Interviewer: The target is a PIN domain nuclease from Slackia: MRLLLDTNALIDLFGRRQLFFADCERLMLMRLFGDAELWTSAKSYTDVFYVLKKPLGSEAVQRMFSKSMEYLNVCSIDGADIARAASLEWPDFEDCLVSVAAEKIKADYILTRDVRGFSASKIPACSATEFFEEYGRSKGVFYDVEG

The starting binder is a nanobody, numbered sequentially along its chain: QVQLVESGGGLVQPGGSLRLSCAASGSTSIAWIKGWYRQAPGKQRELVAHINYFGFEEYADSVKGRFTISRDNAKNTVYLQMNSLKPEDTAVYYCNEYTARRRTGGTSLSPPYYSWGQGTQVTVSS

Co-folded model of the target and the binder:
């Protein structure tokens, strides 16, 4: 199973936002047990840096990026991706580009706090909380997090 | 059952450096080595450093700037680099782990399992 984290999910992860951190731990356990690959788009890294550079410092953010290569697969973004996203004419181009990346890697889900922003996506979008609730209900699989 | 093996302790002069290692062995579950605690004679075990699944680090105030925790995921090994050692750092150093669980079928009420290594002695003396 391939799960693509959107830009806001990455901001929550690297910014250590407590409300979402238990689900981030579940995602890592899901990866460690071999049930999923965690993915994101290359474009999301520039957005994360822009948001987090001031509160955390440039060097710290870049160290977080380097460490993330150990647990995240990164989908490249090229000119064909830009052309495809632009042709779809979504109100939010950045979300559209994330959806195009999700299609490229054949993601099973996009994980986002803003599900409505992905309403036109071919790849289904949900929150991490909603994903684990449905995964537990449909597959009977649960990951014990520290909390 | 997971077994934790600490190594790298020893006797060192004040201002010196040591590097501790913690490795997990003999497990059918994923043991996630969380970090380091220490216990001096007659004192309670105290946090030294933690590192989580994503590489975020936490340090006790008494060691900030002198100690660095790191993780090698390929080896499932956690390190503690201890620089500028002081006599107050003399203790037995323990690593601990969280045994991650993937449960199938009905709801389990078993709590997460934690375990400790046997410890490695660090002595800072002139």
């Amino acid at each position: 199973m391939r799960l693509l984290l959107d830009t806001n999910a990455l901001i929550d992860l690297f910014g250590r936002r407590q409300l979402f951190f238990a689900d981030c731990e579940r995602l890592m356990l899901m990866r460690l047990f071999g049930d999923a690959e965690l993915w994101t788009s290359a474009k999301s890294y520039t957005d994360v840096f822009y948001v987090l550079k001031k509160p955390l410092g440039s060097e710290a953010v870049q160290r977080m990026f380097s460490k993330s290569m150990e647990y995240l697969n990164v989908c490249s973004i090229d000119g064909a991706d830009i052309a495809r996203a632009a042709s779809l004419e979504w109100p939010d181009f950045e979300d559209c580009l994330v959806s195009v990346a999700a299609e490229k890697i054949k993601a099973d889900y996009i994980l986002t706090r803003d599900v409505r922003g992905f309403s036109a996506s071919k790849i289904p979008a949900c929150s991490a909380t909603e994903f684990f609730e449905e995964y537990g209900r449909s597959k009977g699989v649960f990951y014990d997090v520290e909390g | 059952q997971v077994q934790l093996v600490e190594s790298g302790g020893g006797l060192v002069q004040p201002g010196g450096s040591l590097r501790l290692s913690c490795a997990a062995s003999g497990s059918t579950s994923i043991a996630w080595i969380k970090g380091w605690y220490r216990q001096a004679p007659g004192k309670q075990r105290e946090l030294v450093a933690h590192i989580n699944y994503f590489g975020f680090e936490e340090y006790a105030d008494s060691v900030k700037g002198r100690f660095t925790i790191s993780r090698d995921n390929a080896k499932n090994t956690v390190y503690l680099q201890m620089n500028s050692l002081k006599p107050e750092d003399t203790a037995v150093y323990y690593c601990n782990e969280y045994t991650a669980r993937r449960r199938t079928g009905g709801t389990s009420l078993s709590p997460p399992y934690y375990s400790w290594g046997q410890g490695t002695q660090v002595t800072v003396s002139s």

Where do they meet?

Designer: The binder's CDR1 and CDR2 cover a largely hydrophobic helical face, including target M28, L32 and Y71. CDR3 runs along the target's tail, G140 to E146, pairing backbones and offering arginines to nearby aspartates. All structures and binding changes here are computed, and none is confirmed by measurement.

Interviewer: True or false: F54L+G55L+Y114F is predicted to favor binding over the starting design.

Designer: False; it disfavors it. In CDR2, the smaller L54 keeps target L13 and Y71 but lets go of F21, C24 and M28. L55 reaches target K67 and E70, while F114 in CDR3 only grazes E146. Thinner hydrophobic contact may be the cost.

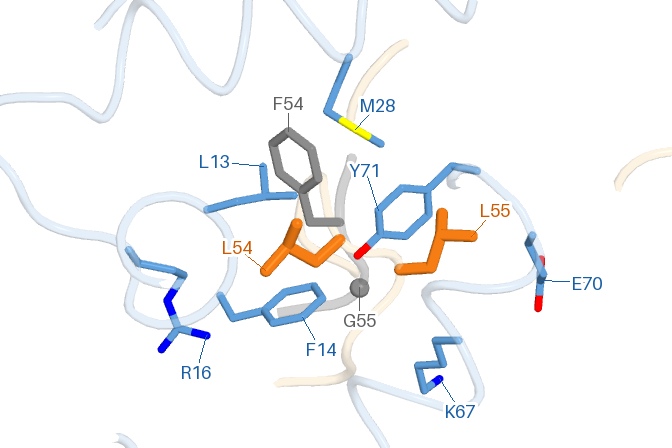
F54L and G55L near target L13, M28, K67, E70 and Y71, with old side chains gray, new ones orange and target residues blue. Dashes in these pictures mark polar contacts in a single prediction; the discussion ignores those that don't recur across predictions.

Interviewer: Would I51V+N52G+R103H bind any differently?

Designer: Yes, far more weakly, by prediction. In CDR2, G52 loses target F21. In CDR3, H103 keeps its backbone pairing with target F142 but trades a salt bridge to D144 for a hydrogen bond, probably a poorer match for that acid.

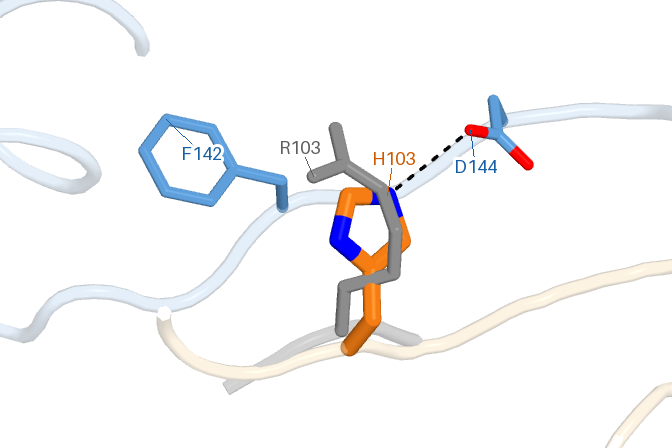
R103H beside target F142 and D144.

Interviewer: How does predicted binding shift, if at all, with I51L alone?

Designer: Downward. I51 only brushes target K67, and leucine makes no steady contact. Binder K34 also loses its salt bridge to target E146, so the effect may be indirect.

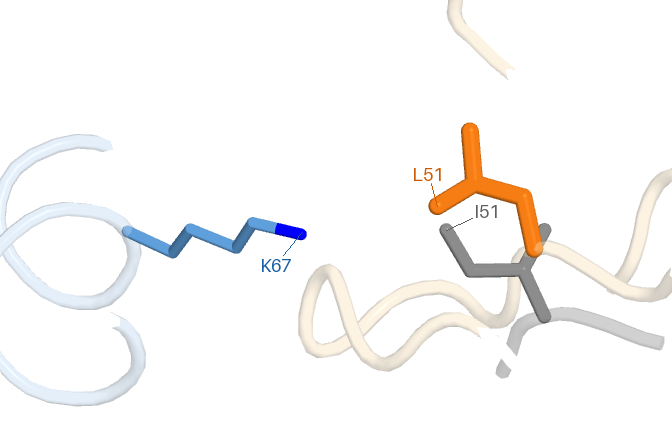
I51L near target K67.

Interviewer: Does F54K bring stronger predicted binding?

Designer: No, it weakens greatly. The ring rested against target L13, F21, C24, M28 and Y71; lysine hardly reaches L13 and K67, and the pose shifts. A charge seems ill suited to this greasy patch.

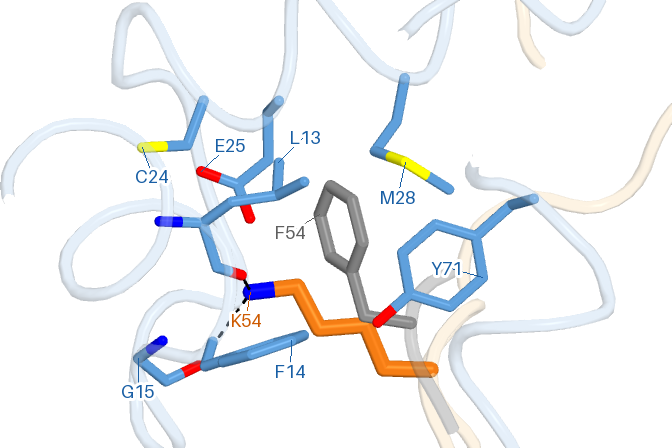
F54K among target L13, C24, M28 and Y71.

Interviewer: Would A100R count as affinity-maturing?

Designer: No, predicted affinity erodes sharply. This CDR3 alanine nestles against target L29 and F33, and with arginine no reliable pose emerges. There is probably too little room for a long, charged side chain.

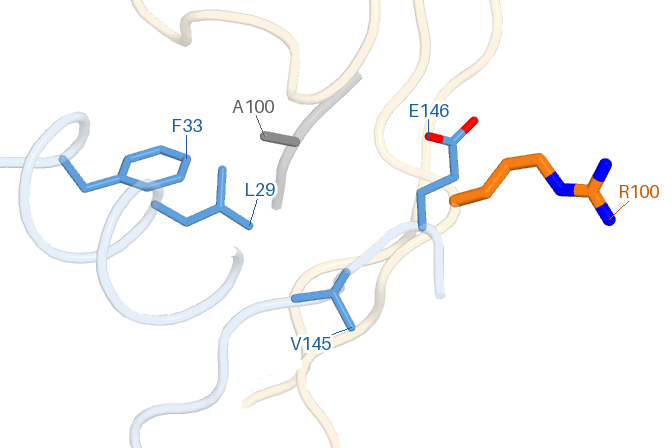
A100R, laid onto the earlier pose, by target L29 and F33.

Interviewer: Would I51Y+F56Y+Y98F make the binder better?

Designer: Probably not; it looks much worse in the prediction. The pose shifts, and CDR2's residue 56 moves from target R16 and M64 to K67 and Y71. Y51 makes no steady contact, and CDR3's F98 loses the tyrosine's hydrogen bonds to the target's tail. No single substitution can be blamed.

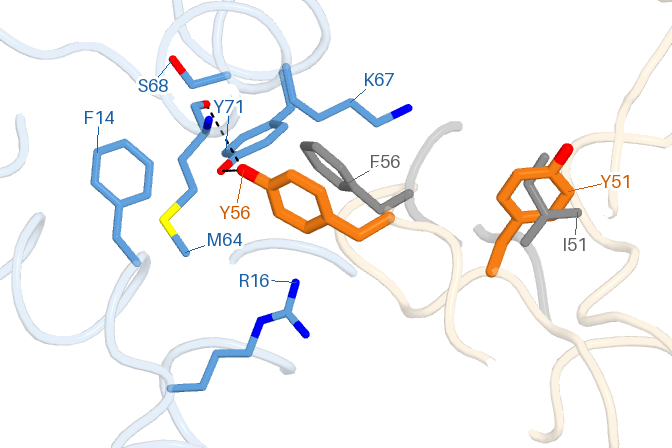
F56Y and I51Y near target R16, M64, K67 and Y71, with the old binder laid onto the new pose.

Interviewer: True or false: I33G is predicted to favor binding.

Designer: True, and it becomes the current lead. This CDR1 position has no steady target contact either way, but binder W32, F54 and F56 gain target V145, L32 and M28 respectively, while binder K34 loses E146. Glycine may let the neighboring aromatics settle differently.

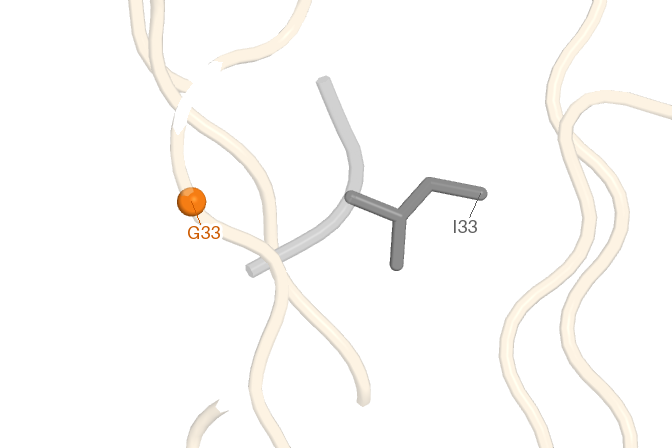
I33G, with the old binder laid onto the new pose and no target residue close enough to draw.

Interviewer: Would R101Q+Y114F bind any differently from that lead?

Designer: Yes, more strongly, by prediction, so both carry forward. In CDR3, Q101 gives up a salt bridge to target D144 but keeps the backbone pairing. F114 lies against target E146 and G147, where tyrosine made only glancing contact. That may offset the lost charge.

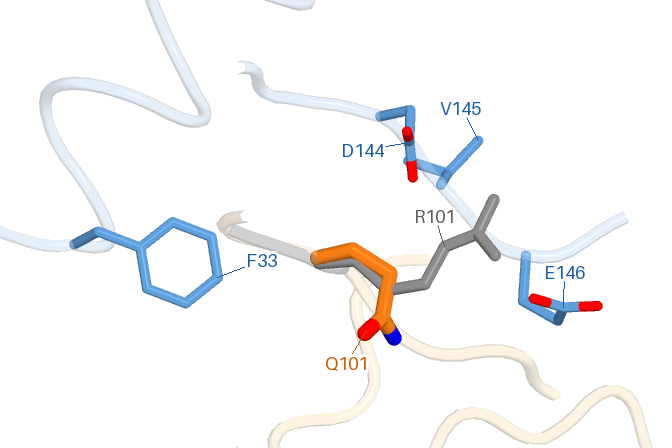
R101Q near target D144, V145 and E146.

Interviewer: How does predicted binding shift with K34M+E58K+Q101R?

Designer: Downward. CDR2's residue 58 loses its salt bridge to target R16, and binder E57 loses another to K67. R101 gains no bridge in return, and residue 34 stays out of steady contact.

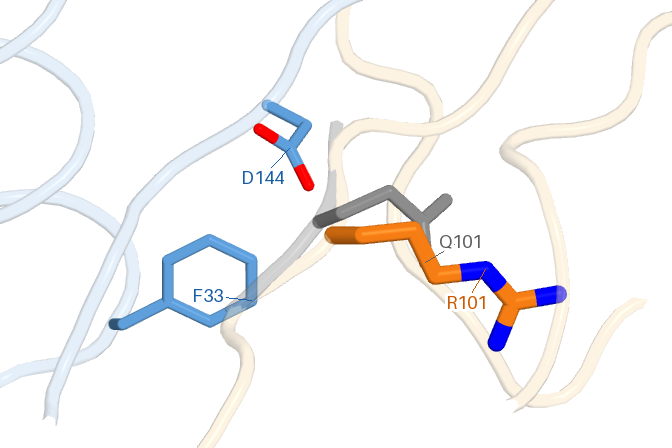
Q101R near target F33 and D144.

Interviewer: Does E58K+Q101R alone bring stronger predicted binding than the current lead?

Designer: No, it weakens greatly. Again the bridge to target R16 goes and R101 forms none with D144. The contacts don't explain why this fares worse than the mutant that included K34M.

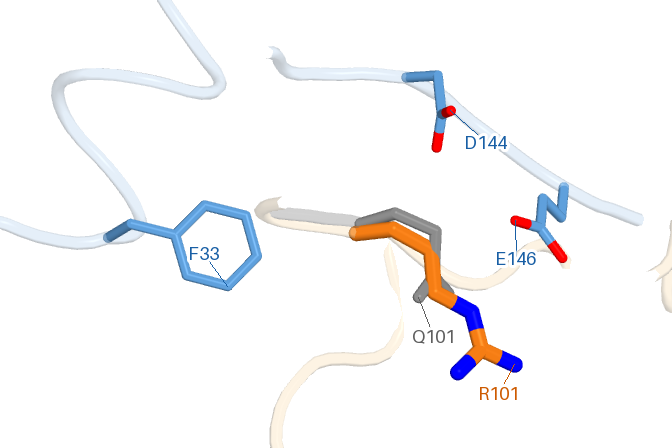
Q101R near target F33, D144 and E146.

Interviewer: Would F56E+R102Y+P112D be affinity-maturing?

Designer: No, predicted affinity erodes. F56 had contacted target L13, F14, R16, M28 and Y71, while CDR3's R102 lay against F33, V141 and Y143 and bridged to D35. The binder now docks differently, with E56 at target R63, Y102 near D47 and E94, and D112 without steady contact. It has probably lost two anchors.

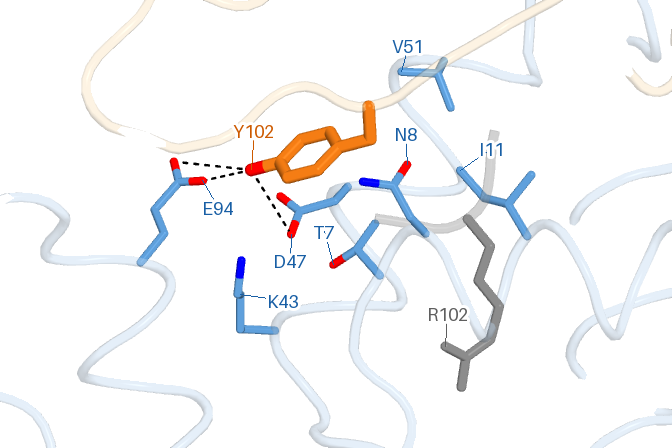
R102Y near target T7, D47, V51 and E94, with the old binder laid onto the new pose.

Interviewer: Would F56D+R103H+F114M make the binder better?

Designer: Probably not; the prediction is much worse. D56 swaps broad hydrophobic contact for a salt bridge to target R16. H103 loses the bridge to target D144, and M114 leaves E146 and G147. Any of these could contribute.

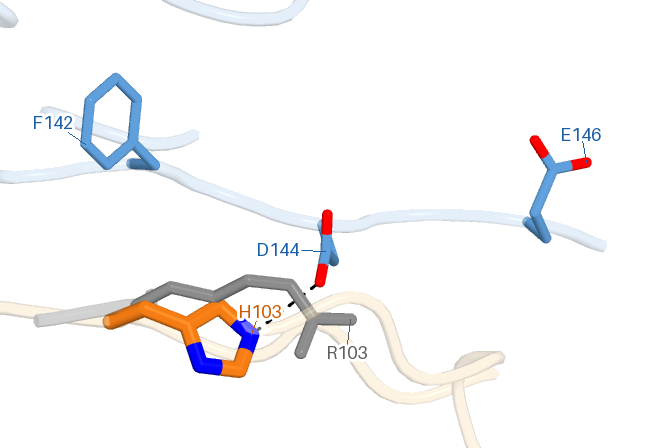
R103H near target F142, D144 and E146.

Interviewer: True or false: K34M+A100L+Q101R is predicted to favor binding.

Designer: False; it strongly disfavors it. L100 meets target L29 and V145 instead of F33, while residues 34 and 101 keep much the same contacts. Together with A100R, this suggests that bulk at 100 is unwelcome, though leucine isn't isolated here.

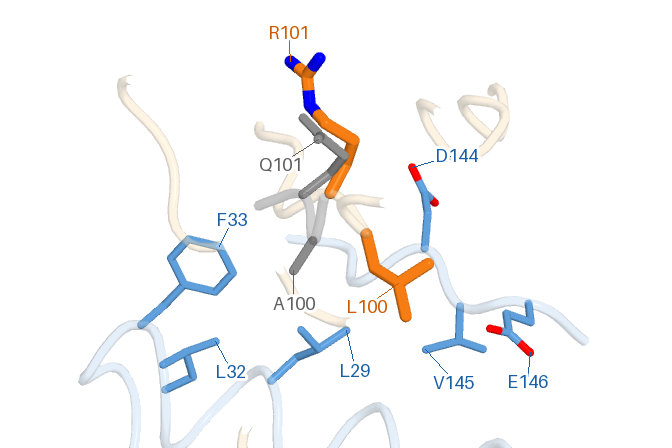
A100L and Q101R near target L29, F33, D144 and V145.

Interviewer: Would F54Y+Q101R+T104G bind any differently?

Designer: Yes, far more weakly, by prediction. Y54 hydrogen-bonds to target R31 and the M28 backbone but loses L32. R101 bridges to target D144 and E146, and CDR3's residue 104 remains marginal. Extra polar bonds apparently don't make up for disturbing the hydrophobic patch.

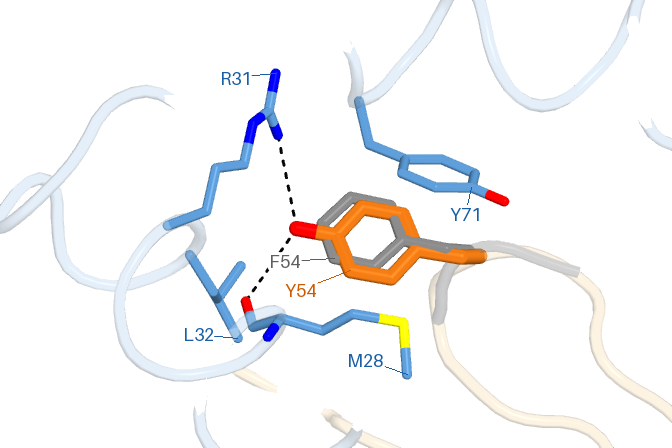
F54Y among target M28, R31, L32 and Y71.

Interviewer: How does predicted binding shift with E58K+T99P+F114Y?

Designer: Upward, making this the current lead. K58 loses the bridge to target R16, and CDR3's P99 loses a backbone bond to E146, which Y114 now hydrogen-bonds. Elsewhere, binder N52, F56 and G105 gain target E25, F21 and G140 respectively. Proline may stiffen the loop usefully, but the credit belongs to the combination.

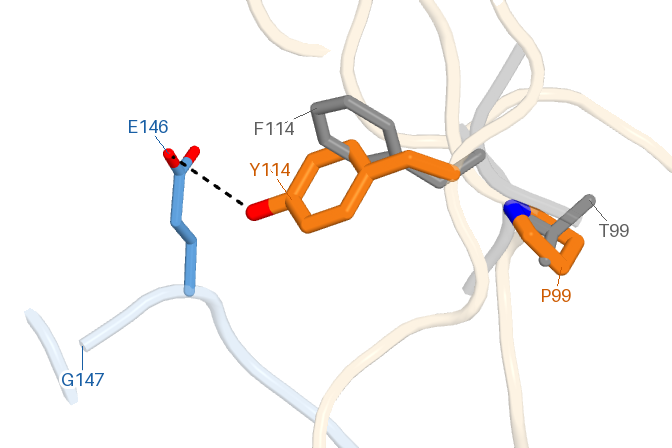
F114Y and T99P near target E146 and G147.

Interviewer: Does Y98F+Q101R+G105S bring stronger predicted binding?

Designer: Yes, and all three carry forward. F98 gives up a hydrogen bond to target E146 but lies against both V145 and E146. R101 bridges to target D144, and CDR3's S105 adds a hydrogen bond to the G140 backbone. Y98F and Q101R both appeared in weaker mutants, so context seems to matter.

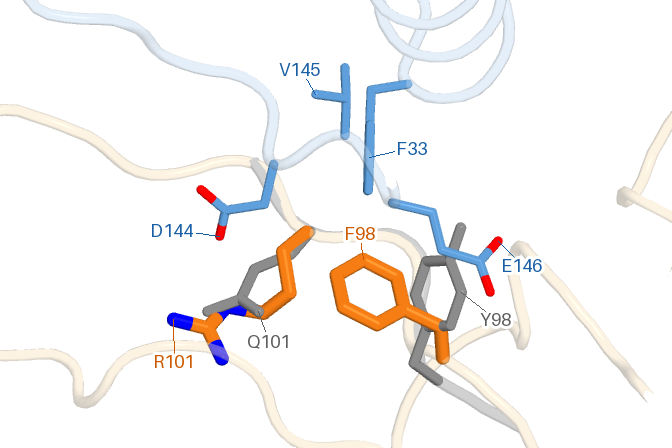
Q101R and Y98F near target D144, V145 and E146.

Interviewer: Would F98R be affinity-maturing?

Designer: No, predicted affinity erodes sharply. Arginine bridges to target E146 and bonds to the tail's backbone, but the ring's nonpolar contact with V145 goes, and binder F54 loses target L32 and Y71. Gripping the tail this way may pull CDR2 off its patch.

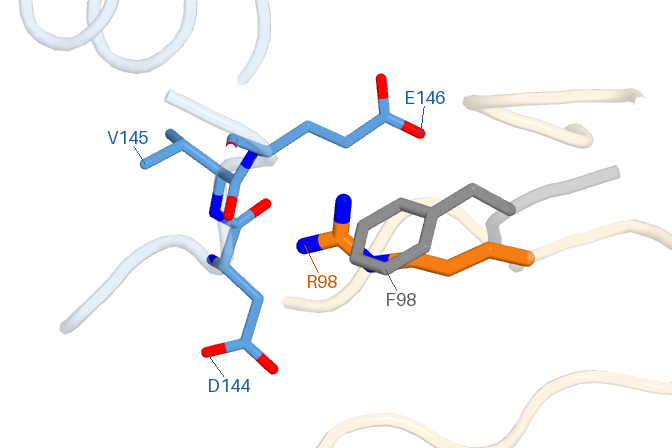
F98R beside target D144, V145 and E146.

Interviewer: Would F98I+R101S+R103K make the binder better?

Designer: Probably not; the prediction is much worse. I98 scarcely reaches target V145 and E146. S101 and K103 keep their backbone pairing, but both salt bridges to target D144 vanish and the pose shifts. Backbone pairing alone seems insufficient.

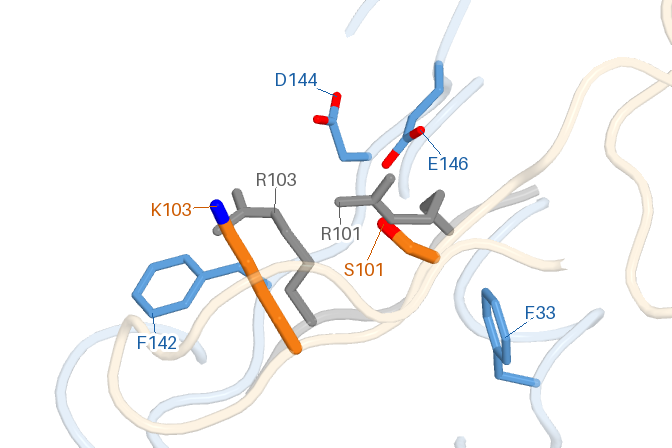
R101S and R103K near target F142, D144 and E146.

Interviewer: Which design is best overall?

Designer: The one carrying I33G+E58K+Y98F+T99P+G105S, with R101 and Y114 back as they began. It is predicted to bind far better than the start, with a confidently modelled interface: QVQLVESGGGLVQPGGSLRLSCAASGSTSIAWGKGWYRQAPGKQRELVAHINYFGFEKYADSVKGRFTISRDNAKNTVYLQMNSLKPEDTAVYYCNEFPARRRTSGTSLSPPYYSWGQGTQVTVSS

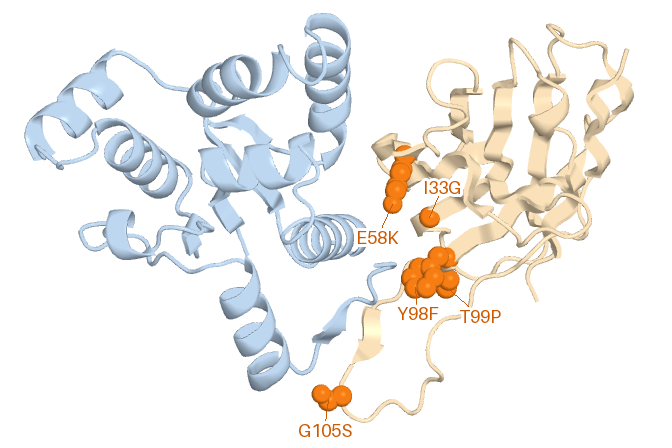
The final complex, with the target pale blue, the binder pale orange and side chains that differ from the start as orange spheres.

Interviewer: So what does this target want from a binder?

Designer: On its helical face, the predictions favor phenylalanines at binder 54 and 56, supported by W32 and Y53, and a small alanine at 100 against target F33. Along the tail, they favor backbone pairing through binder 101, 103 and 105, with R102 facing target D35 and R103 facing D144. Position 101 can take arginine or glutamine, and 98 and 114 suit aromatic rings near target E146. Glycine at 33 helps, apparently indirectly.

They disfavor charge at 54 or 98, bulk at 100 and leucine at 51. Mutants replacing F56, R102 or R103 also fare worse, though always alongside other substitutions. Above all, avoid trading hydrophobic contact for a new salt bridge.